Designing a minibinder against a DUF4352 domain-containing protein

The target is a DUF4352 domain-containing protein from Lacinutrix, and the sequence shown may be one domain of it.

Target sequence: MKKLAILLFFITASVMAQKKEKIDRDQLYSYSENLEFTIYKIGRTRMTNRGNVNYVAEKGKRFISMMFQFKNNSSEKQIIDFANIQLVDKDQNLIKIDMVVKALKLTSKLNRYEQSLKGNKKRIFAVEFEIPIDKKEKISALKVKGKIIELVYK

Starting binder, a minibinder of 92 residues: DDDDAEELDRLEKQLKKQLAELQKRNNSKSKGVTVEESKDGKKGTSRYESSVDMSDILRNAGFDASMDFVEDFTILFLQQALEAVQAAKKQQ

Folding the sequences together gives this model.
């Protein structure tokens, strides 16, 4: 009986600790040989907009957004294709990005998943994932160009 | 459940504040923008479609992007979003 109670305590403490952690904004992730990124912010919201339509997540769920800072470490223009980035949920389902926010030009173009980045430049991109997830779910991983990337929290 | 209702309340208050600030500058009254819930929503969502075709408005004025147009478009955008939040609150 005491061993079971101790086991349940460790499980509960582990879950609570994960929920209190913040994304490490200094952790570098690889997109390609010449493109690296950090995750600047992870956002959760009940409502998203797509033109004439507003989507509201059902109770207990949230839409996920992320802000990436990309850096092109080469002298040549590089292409970021956000169709190659998916959110991995707790059940290993993949959730696609369905909106990429780029200042001034985003509102006139849908399907602008390909973004260029000039040599030796940095740029922030905000993205929104299509399907909401459980509001309590920790975001543990992305799939980037077919490779699972585990997110690092502080 | 309380966190879900509080989030919609926060969104509503934020939208109302932004809308009031824009309408004060423009001295205009709110148009009769409504939303309609549809059954073709994404998995795990409710879908609210605007009575105003925002895509058509933007497309027809794409070459006439004055600051007055941008402000009017923003007001319409905020109105449809506010209506969606209010409709979602009623469905809970």
């Amino acid at each position: 009986m005491k061993k079971l109670a101790i086991l349940l305590f460790f499980i509960t403490a582990s879950v609570m600790a994960q929920k209190k952690e913040k994304i490490d904004r200094d952790q570098l992730y690889s997109y390609s040989e010449n493109l690296e990124f950090t995750i600047y912010k992870i956002g959760r919201t009940r409502m998203t907009n797509r033109g004439n339509v507003n989507y509201v997540a059902e109770k207990g769920k949230r839409f996920i957004s992320m802000m990436f800072q990309f850096k092109n470490n080469s002298s040549e223009k590089q292409i970021i294709d956000f169709a190659n980035i998916q959110l991995v949920d707790k059940d290993q389902n993949l959730i696609k990005i369905d909106m990429v926010v780029k200042a001034l030009k985003l509102t006139s173009k849908l399907n602008r998943y390909e973004q260029s980045l000039k040599g030796n430049k940095k740029r922030i991109f905000a993205v929104e994932f299509e399907i909401p997830i459980d509001k309590k779910e920790k975001i543990s991983a992305l799939k980037v160009k077919g490779k699972i990337i585990e997110l690092v929290y502080k | 459940d309380d966190d879900d209702a509080e989030e919609l309340d926060r969104l509503e208050k934020q939208l109302k504040k932004q809308l009031a600030e824009l309408q004060k500058r423009n001295n205009s009254k709110s148009k009769g923008v409504t939303v309609e819930e549809s059954k073709d929503g994404k998995k795990g969502t409710s879908r609210y479609e605007s009575s105003v075709d925002m895509s058509d408005i933007l497309r027809n004025a794409g070459f006439d992007a004055s600051m007055d147009f941008v402000e009017d478009f923003t007001i319409l955008f905020l109105q449809q979003a506010l209506e969606a939040v209010q409709a979602a609150k009623k469905q809970q």

Every structure and every change in binding described here is computed, and none has been measured.

Q: Position 77 of the binder sits in helix 3, where the phenylalanine lies against the target's N49. Take the single mutation F77H. How would F77H change the interaction with the target?

A: It is predicted to weaken it, and by a large margin. The model no longer settles on a dependable placement for the binder, so no new contacts can be read for H77. Histidine is smaller and more polar than phenylalanine, and the likely loss is that of a large, greasy aromatic side chain. Contact with N49 alone hardly accounts for so big a drop. The starting design remains the running best.

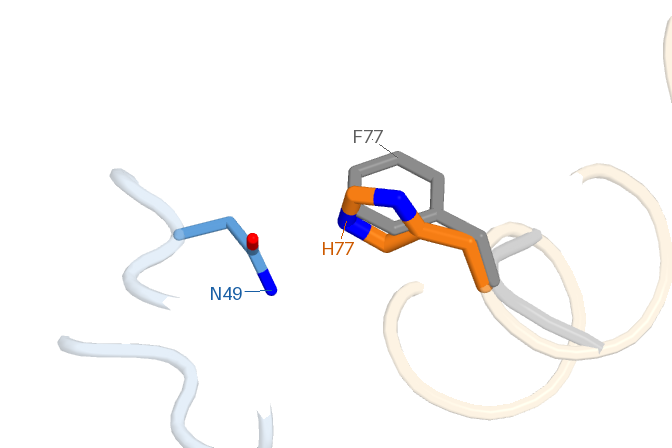
Close-up of F77H, with the variant laid onto the earlier design's pose: the old side chain is gray, the new one orange, and the target's N49 blue. These views use one predicted model apiece and draw its polar contacts as dashes; some don't hold up in repeat predictions, and the text doesn't count them.

Q: Now F77H comes with a companion, D9A. The binder's D9, in helix 1, has no lasting contact with the target, while F77 still rests on the target's N49. Is binding lost with D9A/F77H?

A: Yes, binding is predicted to decline sharply. Again the modelled placement is too uncertain to give contacts for either new residue. F77H alone already produces a large loss, so the same polar-for-greasy exchange probably explains much of this one. What D9A adds, if anything, cannot be told from the pair. The running best is unchanged.

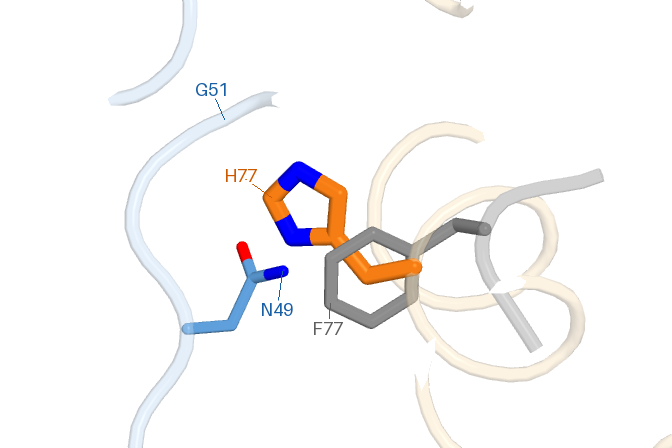
Close-up of D9A/F77H at position 77, with the variant laid onto the earlier design's pose and the target's N49 and G51 drawn.

Q: Two glycines in binder loops change together in G41D/G62E. G41 makes only marginal contact with the target's Y55, and G62 has no steady contact at all. Indicate whether G41D/G62E raises, lowers, or preserves binding to the target.

A: It is predicted to lower it, plainly though not drastically. Yet the new D41 hydrogen-bonds to the target's Y55 and lies against it, while E62 still touches nothing steadily. A gain in contact therefore sits beside a loss in predicted binding, and the contacts do not explain it. Nor does the pair show which mutation is at fault. The running best stays as it was.

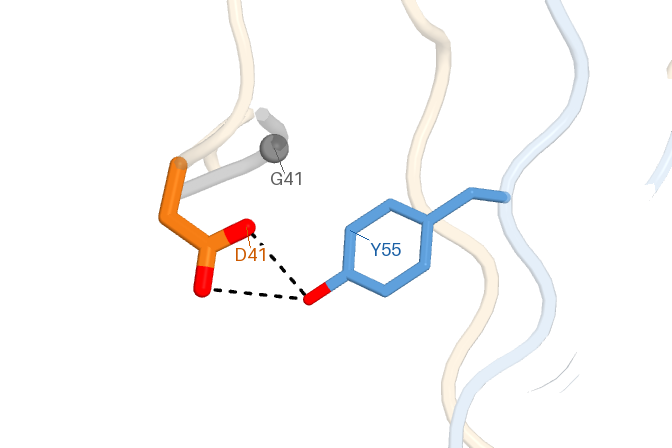
Close-up of G41D, with the old binder laid onto the new pose and the target's Y55 drawn.

Q: Y48 sits in the binder's strand 2. Its backbone pairs with the backbone of the target's N54, and its side chain covers the target's V56. With respect to the target, would you kindly let me know whether the Y48N variant is predicted to be an improvement on the running best?

A: No, it is predicted to be a large step backward. The model loses its confidence in how the binder sits, so N48 has no contacts to report. Asparagine is small and polar where tyrosine is large and aromatic, so it probably gives V56 much poorer cover. The running best keeps its tyrosine.

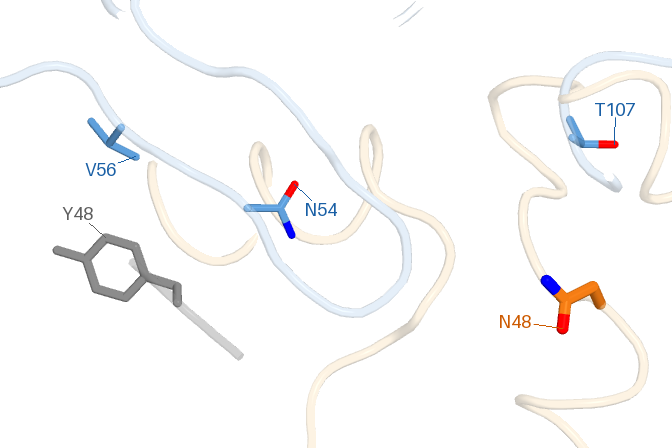
Close-up of Y48N, with the variant laid onto the earlier design's pose and the target's N54, V56 and T107 drawn.

Q: Also in strand 2, the binder's T45 touches the target's Y55, F63 and P132. The next step is T45S/G62E, in which G62, the loop glycine without steady contact, becomes glutamate again. Does T45S/G62E confer improved recognition of the target?

A: No, recognition is predicted to worsen, by a plain amount. S45 keeps its contact with F63 but loses those with Y55 and P132, while E62 still finds no steady partner. Elsewhere the binder's M54 comes to rest on the target's N52, which does not rescue the result. Serine is threonine without a methyl group, so less surface to press on this greasy patch is a fair inference, though G62E may share the blame. The running best does not change.

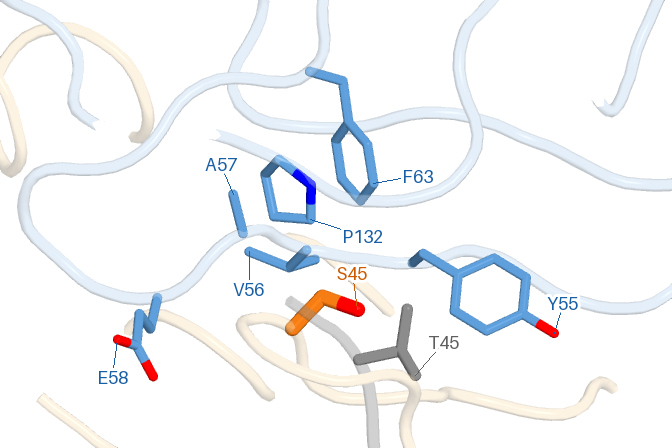
Close-up of T45S, with the target's Y55, V56, A57, E58, F63 and P132 drawn.

Q: The binder's D4, in helix 1, is a busy residue. Its backbone hydrogen-bonds to the target's R46; its side chain hydrogen-bonds to the backbone of G60, forms salt bridges with R62 and K135, and lies along K59. How would D4A change the interaction with the target?

A: It is predicted to weaken it severely. No trustworthy placement emerges for the variant, and so no contacts for A4. Alanine has no charge, so it cannot answer R62 and K135, and its short side chain cannot hydrogen-bond to G60. Because D4A is made alone, the loss belongs to this position. The running best retains D4.

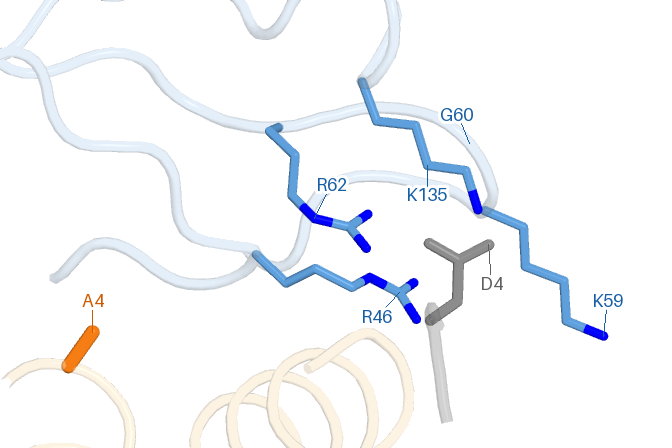
Close-up of D4A, with the variant laid onto the earlier design's pose and the target's R46, K59, G60, R62 and K135 drawn.

Q: In strand 2 the binder's R47 stretches over the target's V53 and Y55. At the far end of the chain, Q92 hydrogen-bonds to the target's R46. Both change in R47Q/Q92N. Is binding lost with R47Q/Q92N?

A: Yes, binding is predicted to decline, plainly rather than drastically. The modelled placement is unsure, so neither new residue has contacts to show. Both new side chains are shorter than the old ones, which may leave each with less reach, but the pair does not say which matters more. The running best carries on unaltered.

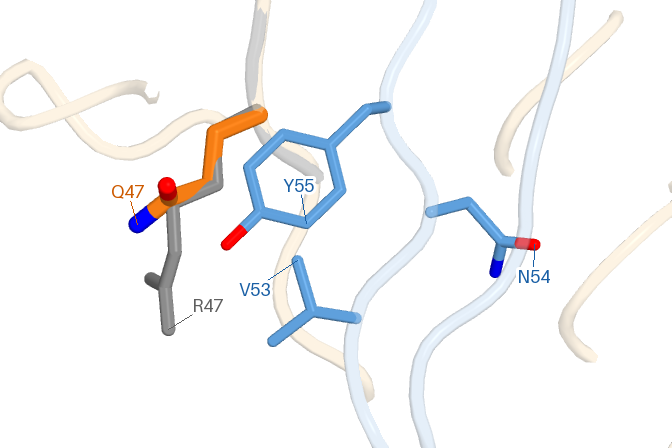
Close-up of R47Q, with the variant laid onto the earlier design's pose and the target's V53, N54 and Y55 drawn.

Q: Q92 returns, this time by itself. It still hydrogen-bonds to the target's R46, and the mutation is Q92I. Indicate whether Q92I raises, lowers, or preserves binding to the target.

A: It is predicted to lower it a great deal. The model again cannot place the binder with confidence, so I92 has no readable contacts. Isoleucine's side chain is greasy and cannot hydrogen-bond, which makes it a poor partner for a charged arginine. The running best keeps Q92.

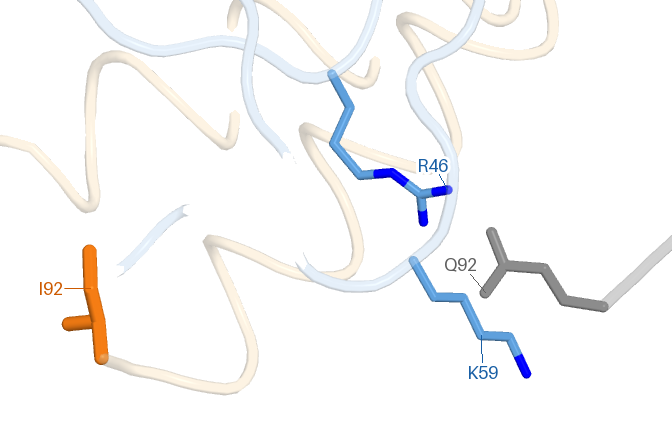
Close-up of Q92I, with the variant laid onto the earlier design's pose and the target's R46 and K59 drawn.

Q: Next comes D53N/F77R. The binder's D53, in a loop, hydrogen-bonds to the target's N52, and F77, in helix 3, rests on the target's N49. With respect to the target, would you kindly let me know whether the D53N/F77R variant is predicted to be an improvement on the running best?

A: No, a step backward, and a large one by prediction. Neither N53 nor R77 has a placement firm enough to read. Arginine, like histidine before it, replaces a greasy aromatic with something polar, so F77R is a likely contributor. D53N is not tested apart from it, and its share stays unknown. The running best holds.

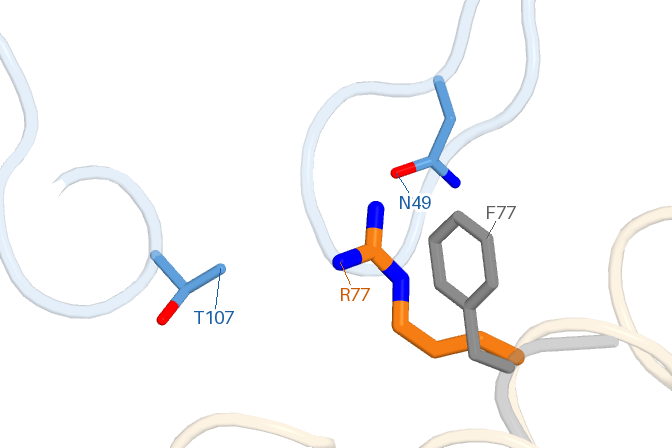
Close-up of F77R, with the variant laid onto the earlier design's pose and the target's N49 and T107 drawn.

Q: Positions 53 and 92 now change together in D53P/Q92E. D53 has its hydrogen bond to the target's N52, and Q92 has its own to the target's R46. Does D53P/Q92E confer improved recognition of the target?

A: Yes, recognition is predicted to improve, by a plain margin. E92 forms a salt bridge with R46 and also lies against the target's K59. P53 gives up the hydrogen bond and only grazes N52, while the binder's M54 now presses on that same N52. A negative charge between two positive target residues is the likeliest benefit, though the pair leaves the proline's part open. Both mutations are carried forward, and this variant becomes the running best.

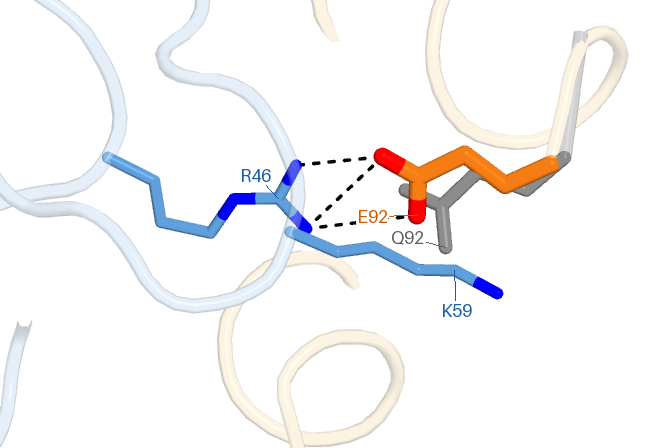
Close-up of Q92E, with the old binder laid onto the new pose and the target's R46 and K59 drawn.

Q: The step D4E/E49V returns to helix 1 and strand 2. D4 holds the target's R46, K59, G60, R62 and K135 as before, and the binder's E49 lies against the target's V53. How would D4E/E49V change the interaction with the target?

A: It is predicted to weaken it, by a wide margin. The placement becomes unreliable, and no contacts can be given for E4 or V49. Glutamate keeps the negative charge but is longer than aspartate, so it may not fit the same crowded set of partners. E49V changes at the same time, however, and the loss cannot be assigned to either. The running best still carries D4 and E49.

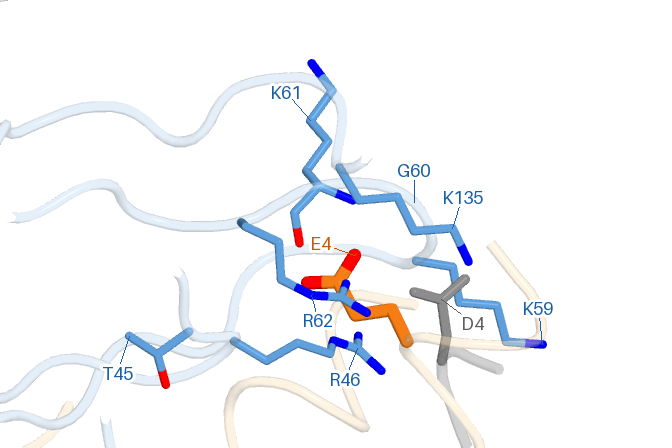
Close-up of D4E, with the variant laid onto the earlier design's pose and the target's T45, R46, K59, G60, K61, R62 and K135 drawn.

Q: R47 of the binder still spans the target's V53 and Y55, and T74, in helix 3, touches the target's I11. The mutations are R47I/T74L. Is binding lost with R47I/T74L?

A: Yes, binding is predicted to fall steeply. With no dependable placement, I47 and L74 have no contacts to describe. Isoleucine is shorter than arginine and uncharged, as glutamine is, so the loss of arginine's long, charged side chain may matter here too. T74L is bulkier and greasier than what it replaces and could equally be responsible. The running best is untouched.

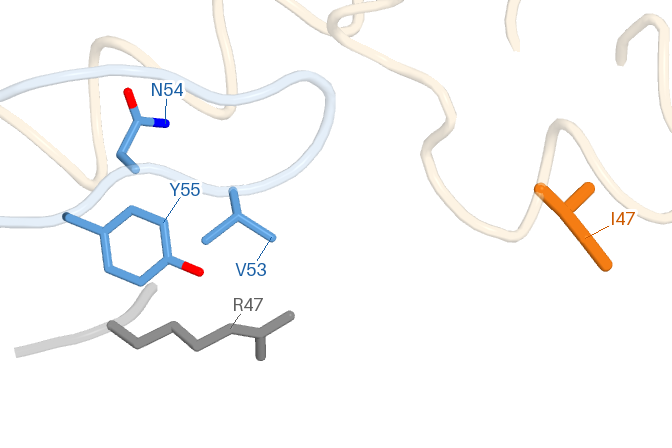
Close-up of R47I, with the variant laid onto the earlier design's pose and the target's V53, N54 and Y55 drawn.

Q: Consider Q18F/K42R. The binder's Q18, in helix 1, hydrogen-bonds to the target's S14. K42, in a loop, forms a salt bridge with the target's D98 and touches Y55 and E130, although the like charge of the target's R50 is close by. Indicate whether Q18F/K42R raises, lowers, or preserves binding to the target.

A: It is predicted to lower it heavily. Neither F18 nor R42 can be placed with confidence. Phenylalanine's side chain cannot form the hydrogen bond that Q18 makes, whereas K42R at least preserves the positive charge, so Q18F looks the more disruptive on chemistry alone. That remains a guess, since the two are not separated. The running best keeps Q18 and K42.

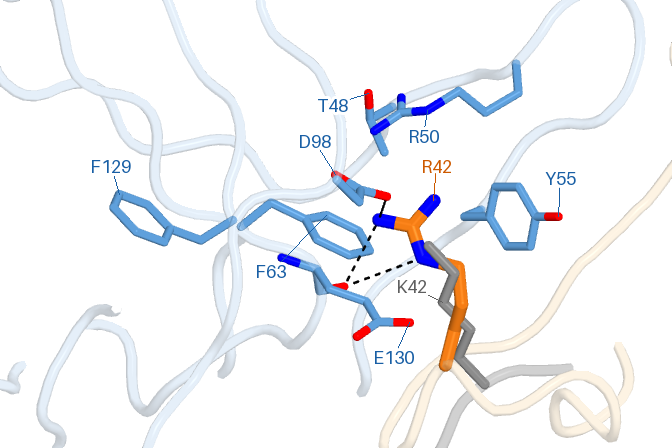
Close-up of K42R, with the target's T48, R50, Y55, F63, D98, F129 and E130 drawn.

Q: The running best has P53 in a loop, just grazing the target's N52, and Q80 in helix 3, whose side chain hydrogen-bonds to the backbone of the target's G51. With respect to the target, would you kindly let me know whether the P53A/Q80L variant is predicted to be an improvement on the running best?

A: No, it is predicted to be a step backward, and a large one. The binder's position becomes uncertain in the model, so A53 and L80 show no contacts. Leucine's side chain cannot replace the hydrogen bond to G51, which is a plausible cause, but P53A might contribute as well. P53 and Q80 both stay in the running best.

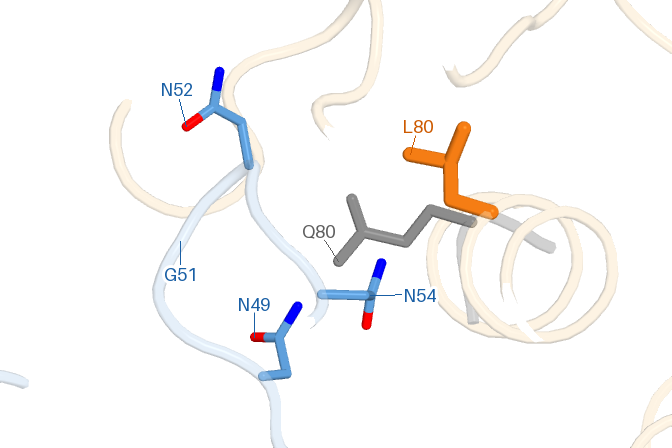
Close-up of Q80L, with the variant laid onto the earlier design's pose and the target's N49, G51, N52 and N54 drawn.

Q: V70, in the binder's helix 3, nestles against the target's L4 and L7. The mutation is V70I. Does V70I confer improved recognition of the target?

A: No; recognition is predicted to be essentially unaffected. I70 keeps L4 and L7 and also reaches the target's K3. Isoleucine is just one carbon larger than valine and equally greasy, so this patch probably accepts either. A draw does not displace the running best, which keeps V70.

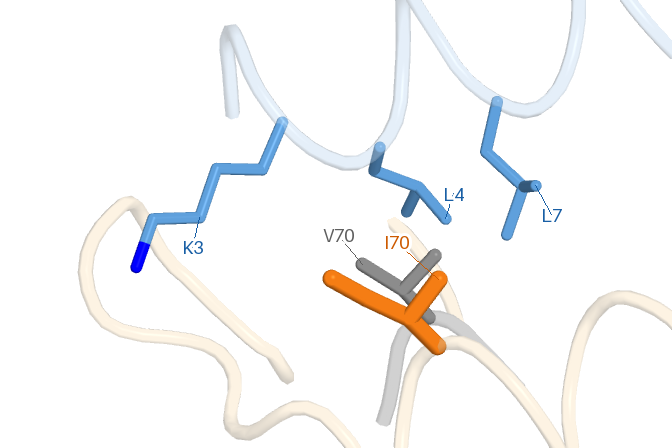
Close-up of V70I, with the target's K3, L4 and L7 drawn.

Q: D1 is the first residue of the binder, in a loop, with no steady contact to the target. How would D1S change the interaction with the target?

A: It is predicted to strengthen it, by a plain margin. S1 makes no steady contact either, so nothing at the interface explains the gain. The mutation removes a negative charge from the chain's end, but how that would help is not visible here. D1S is carried forward, and the running best now holds D1S, D53P and Q92E.

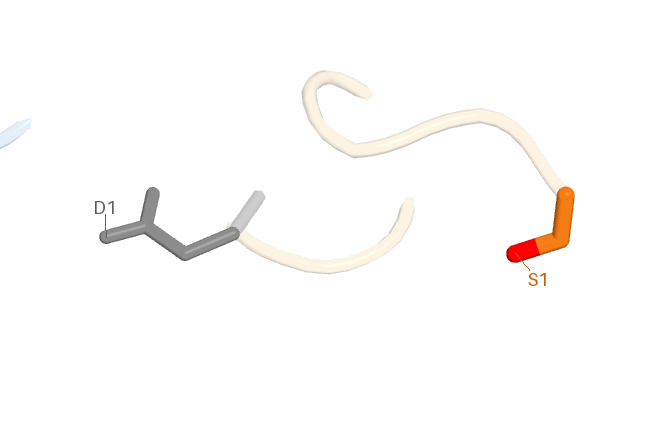
Close-up of D1S, with the old binder laid onto the new pose and no target residue close enough to be drawn.

Q: Position 77 comes back in G62E/F77H. In the running best, F77 rests on the target's I11 as well as N49, and G62 still lacks steady contact. Is binding lost with G62E/F77H?

A: Yes, binding is predicted to drop greatly. This time contacts can be read: H77 hydrogen-bonds to N49 and stays against it, but I11 is lost. The backbone hydrogen bonds from the binder's M54 and S55 to the target's N52 vanish as well, and E62 touches nothing steadily. A new polar contact apparently does not repay the loss of a greasy aromatic beside I11. F77H is costly alone in the starting design, while G62E has no solo test. The running best keeps G62 and F77.

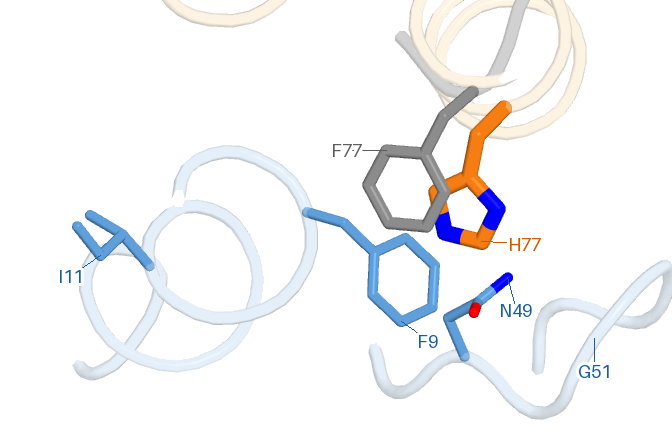
Close-up of F77H, with the target's F9, I11, N49 and G51 drawn.

Q: K42R appears again, now with S46V. K42 keeps its salt bridge to the target's D98 and its contacts with Y55 and E130, near the like-charged R50. S46, in strand 2, pairs backbone to backbone with the target's V56. Indicate whether K42R/S46V raises, lowers, or preserves binding to the target.

A: It is predicted to raise it, by a plain margin. R42 keeps all of K42's contacts, including the unfavorable closeness to R50, and its side chain adds a hydrogen bond to the backbone of E130. V46 keeps the backbone pairing with V56. Elsewhere the binder's M54 gains contact with the target's G51, while F73 loses the target's L8. The extra hydrogen bond is a reasonable explanation, but S46V may help too. Both mutations are carried forward, making this the running best.

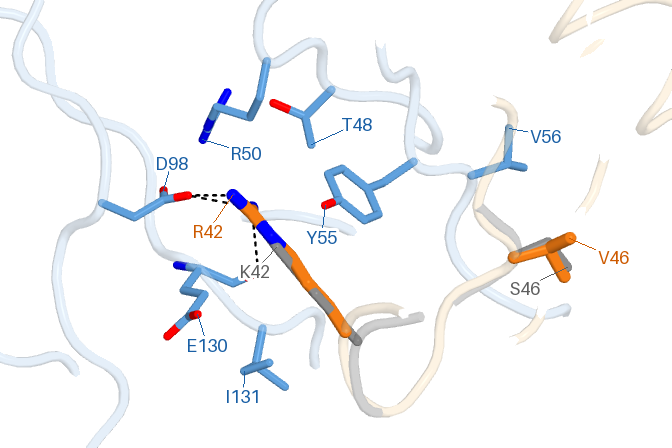
Close-up of K42R/S46V, with the target's T48, R50, Y55, V56, D98, E130 and I131 drawn.

The overall best design is therefore the start with D1S, K42R, S46V, D53P and Q92E, and it is predicted to bind far better than the start did.

Final binder: SDDDAEELDRLEKQLKKQLAELQKRNNSKSKGVTVEESKDGRKGTVRYESSVPMSDILRNAGFDASMDFVEDFTILFLQQALEAVQAAKKQE

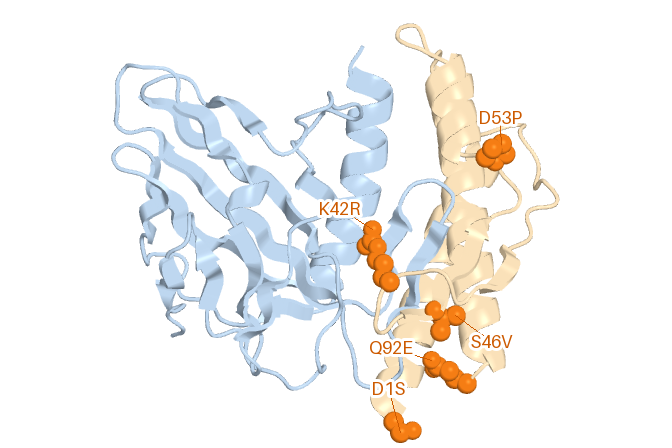
The whole final complex, with the target pale blue, the binder pale orange, and the side chains that differ from the start shown as orange spheres.

What does this target want from a binder? The predictions favor negative charge where the target is positive. Position 4 needs an acid to meet R62 and K135: alanine fails there alone, and glutamate fails in company with E49V, so aspartate is the safer choice. Position 92 faces R46 and K59 and favors glutamate, while isoleucine is clearly poor.

They also favor strand 2 lying along the target, its backbone paired with N52, N54, V56 and E58. On that strand, tyrosine at 48 covers V56 and should not become small and polar. Threonine at 45 and arginine at 47 are best kept, though their replacements were tried only alongside other mutations. At 42 a long, positive side chain suits D98, and arginine does well when paired with S46V.

In helix 3, position 77 calls for a large, greasy aromatic; histidine fails there even when it gains a hydrogen bond. Position 70 accepts valine or isoleucine, and glutamine at 80 is worth keeping for G51. Proline at 53 belongs to a favorable pair, but its own worth is unproven. G62E is best avoided for now, since it appears only in losing combinations. Finally, the gain from D1S and the loss from G41D/G62E are reminders that visible contacts do not explain every prediction.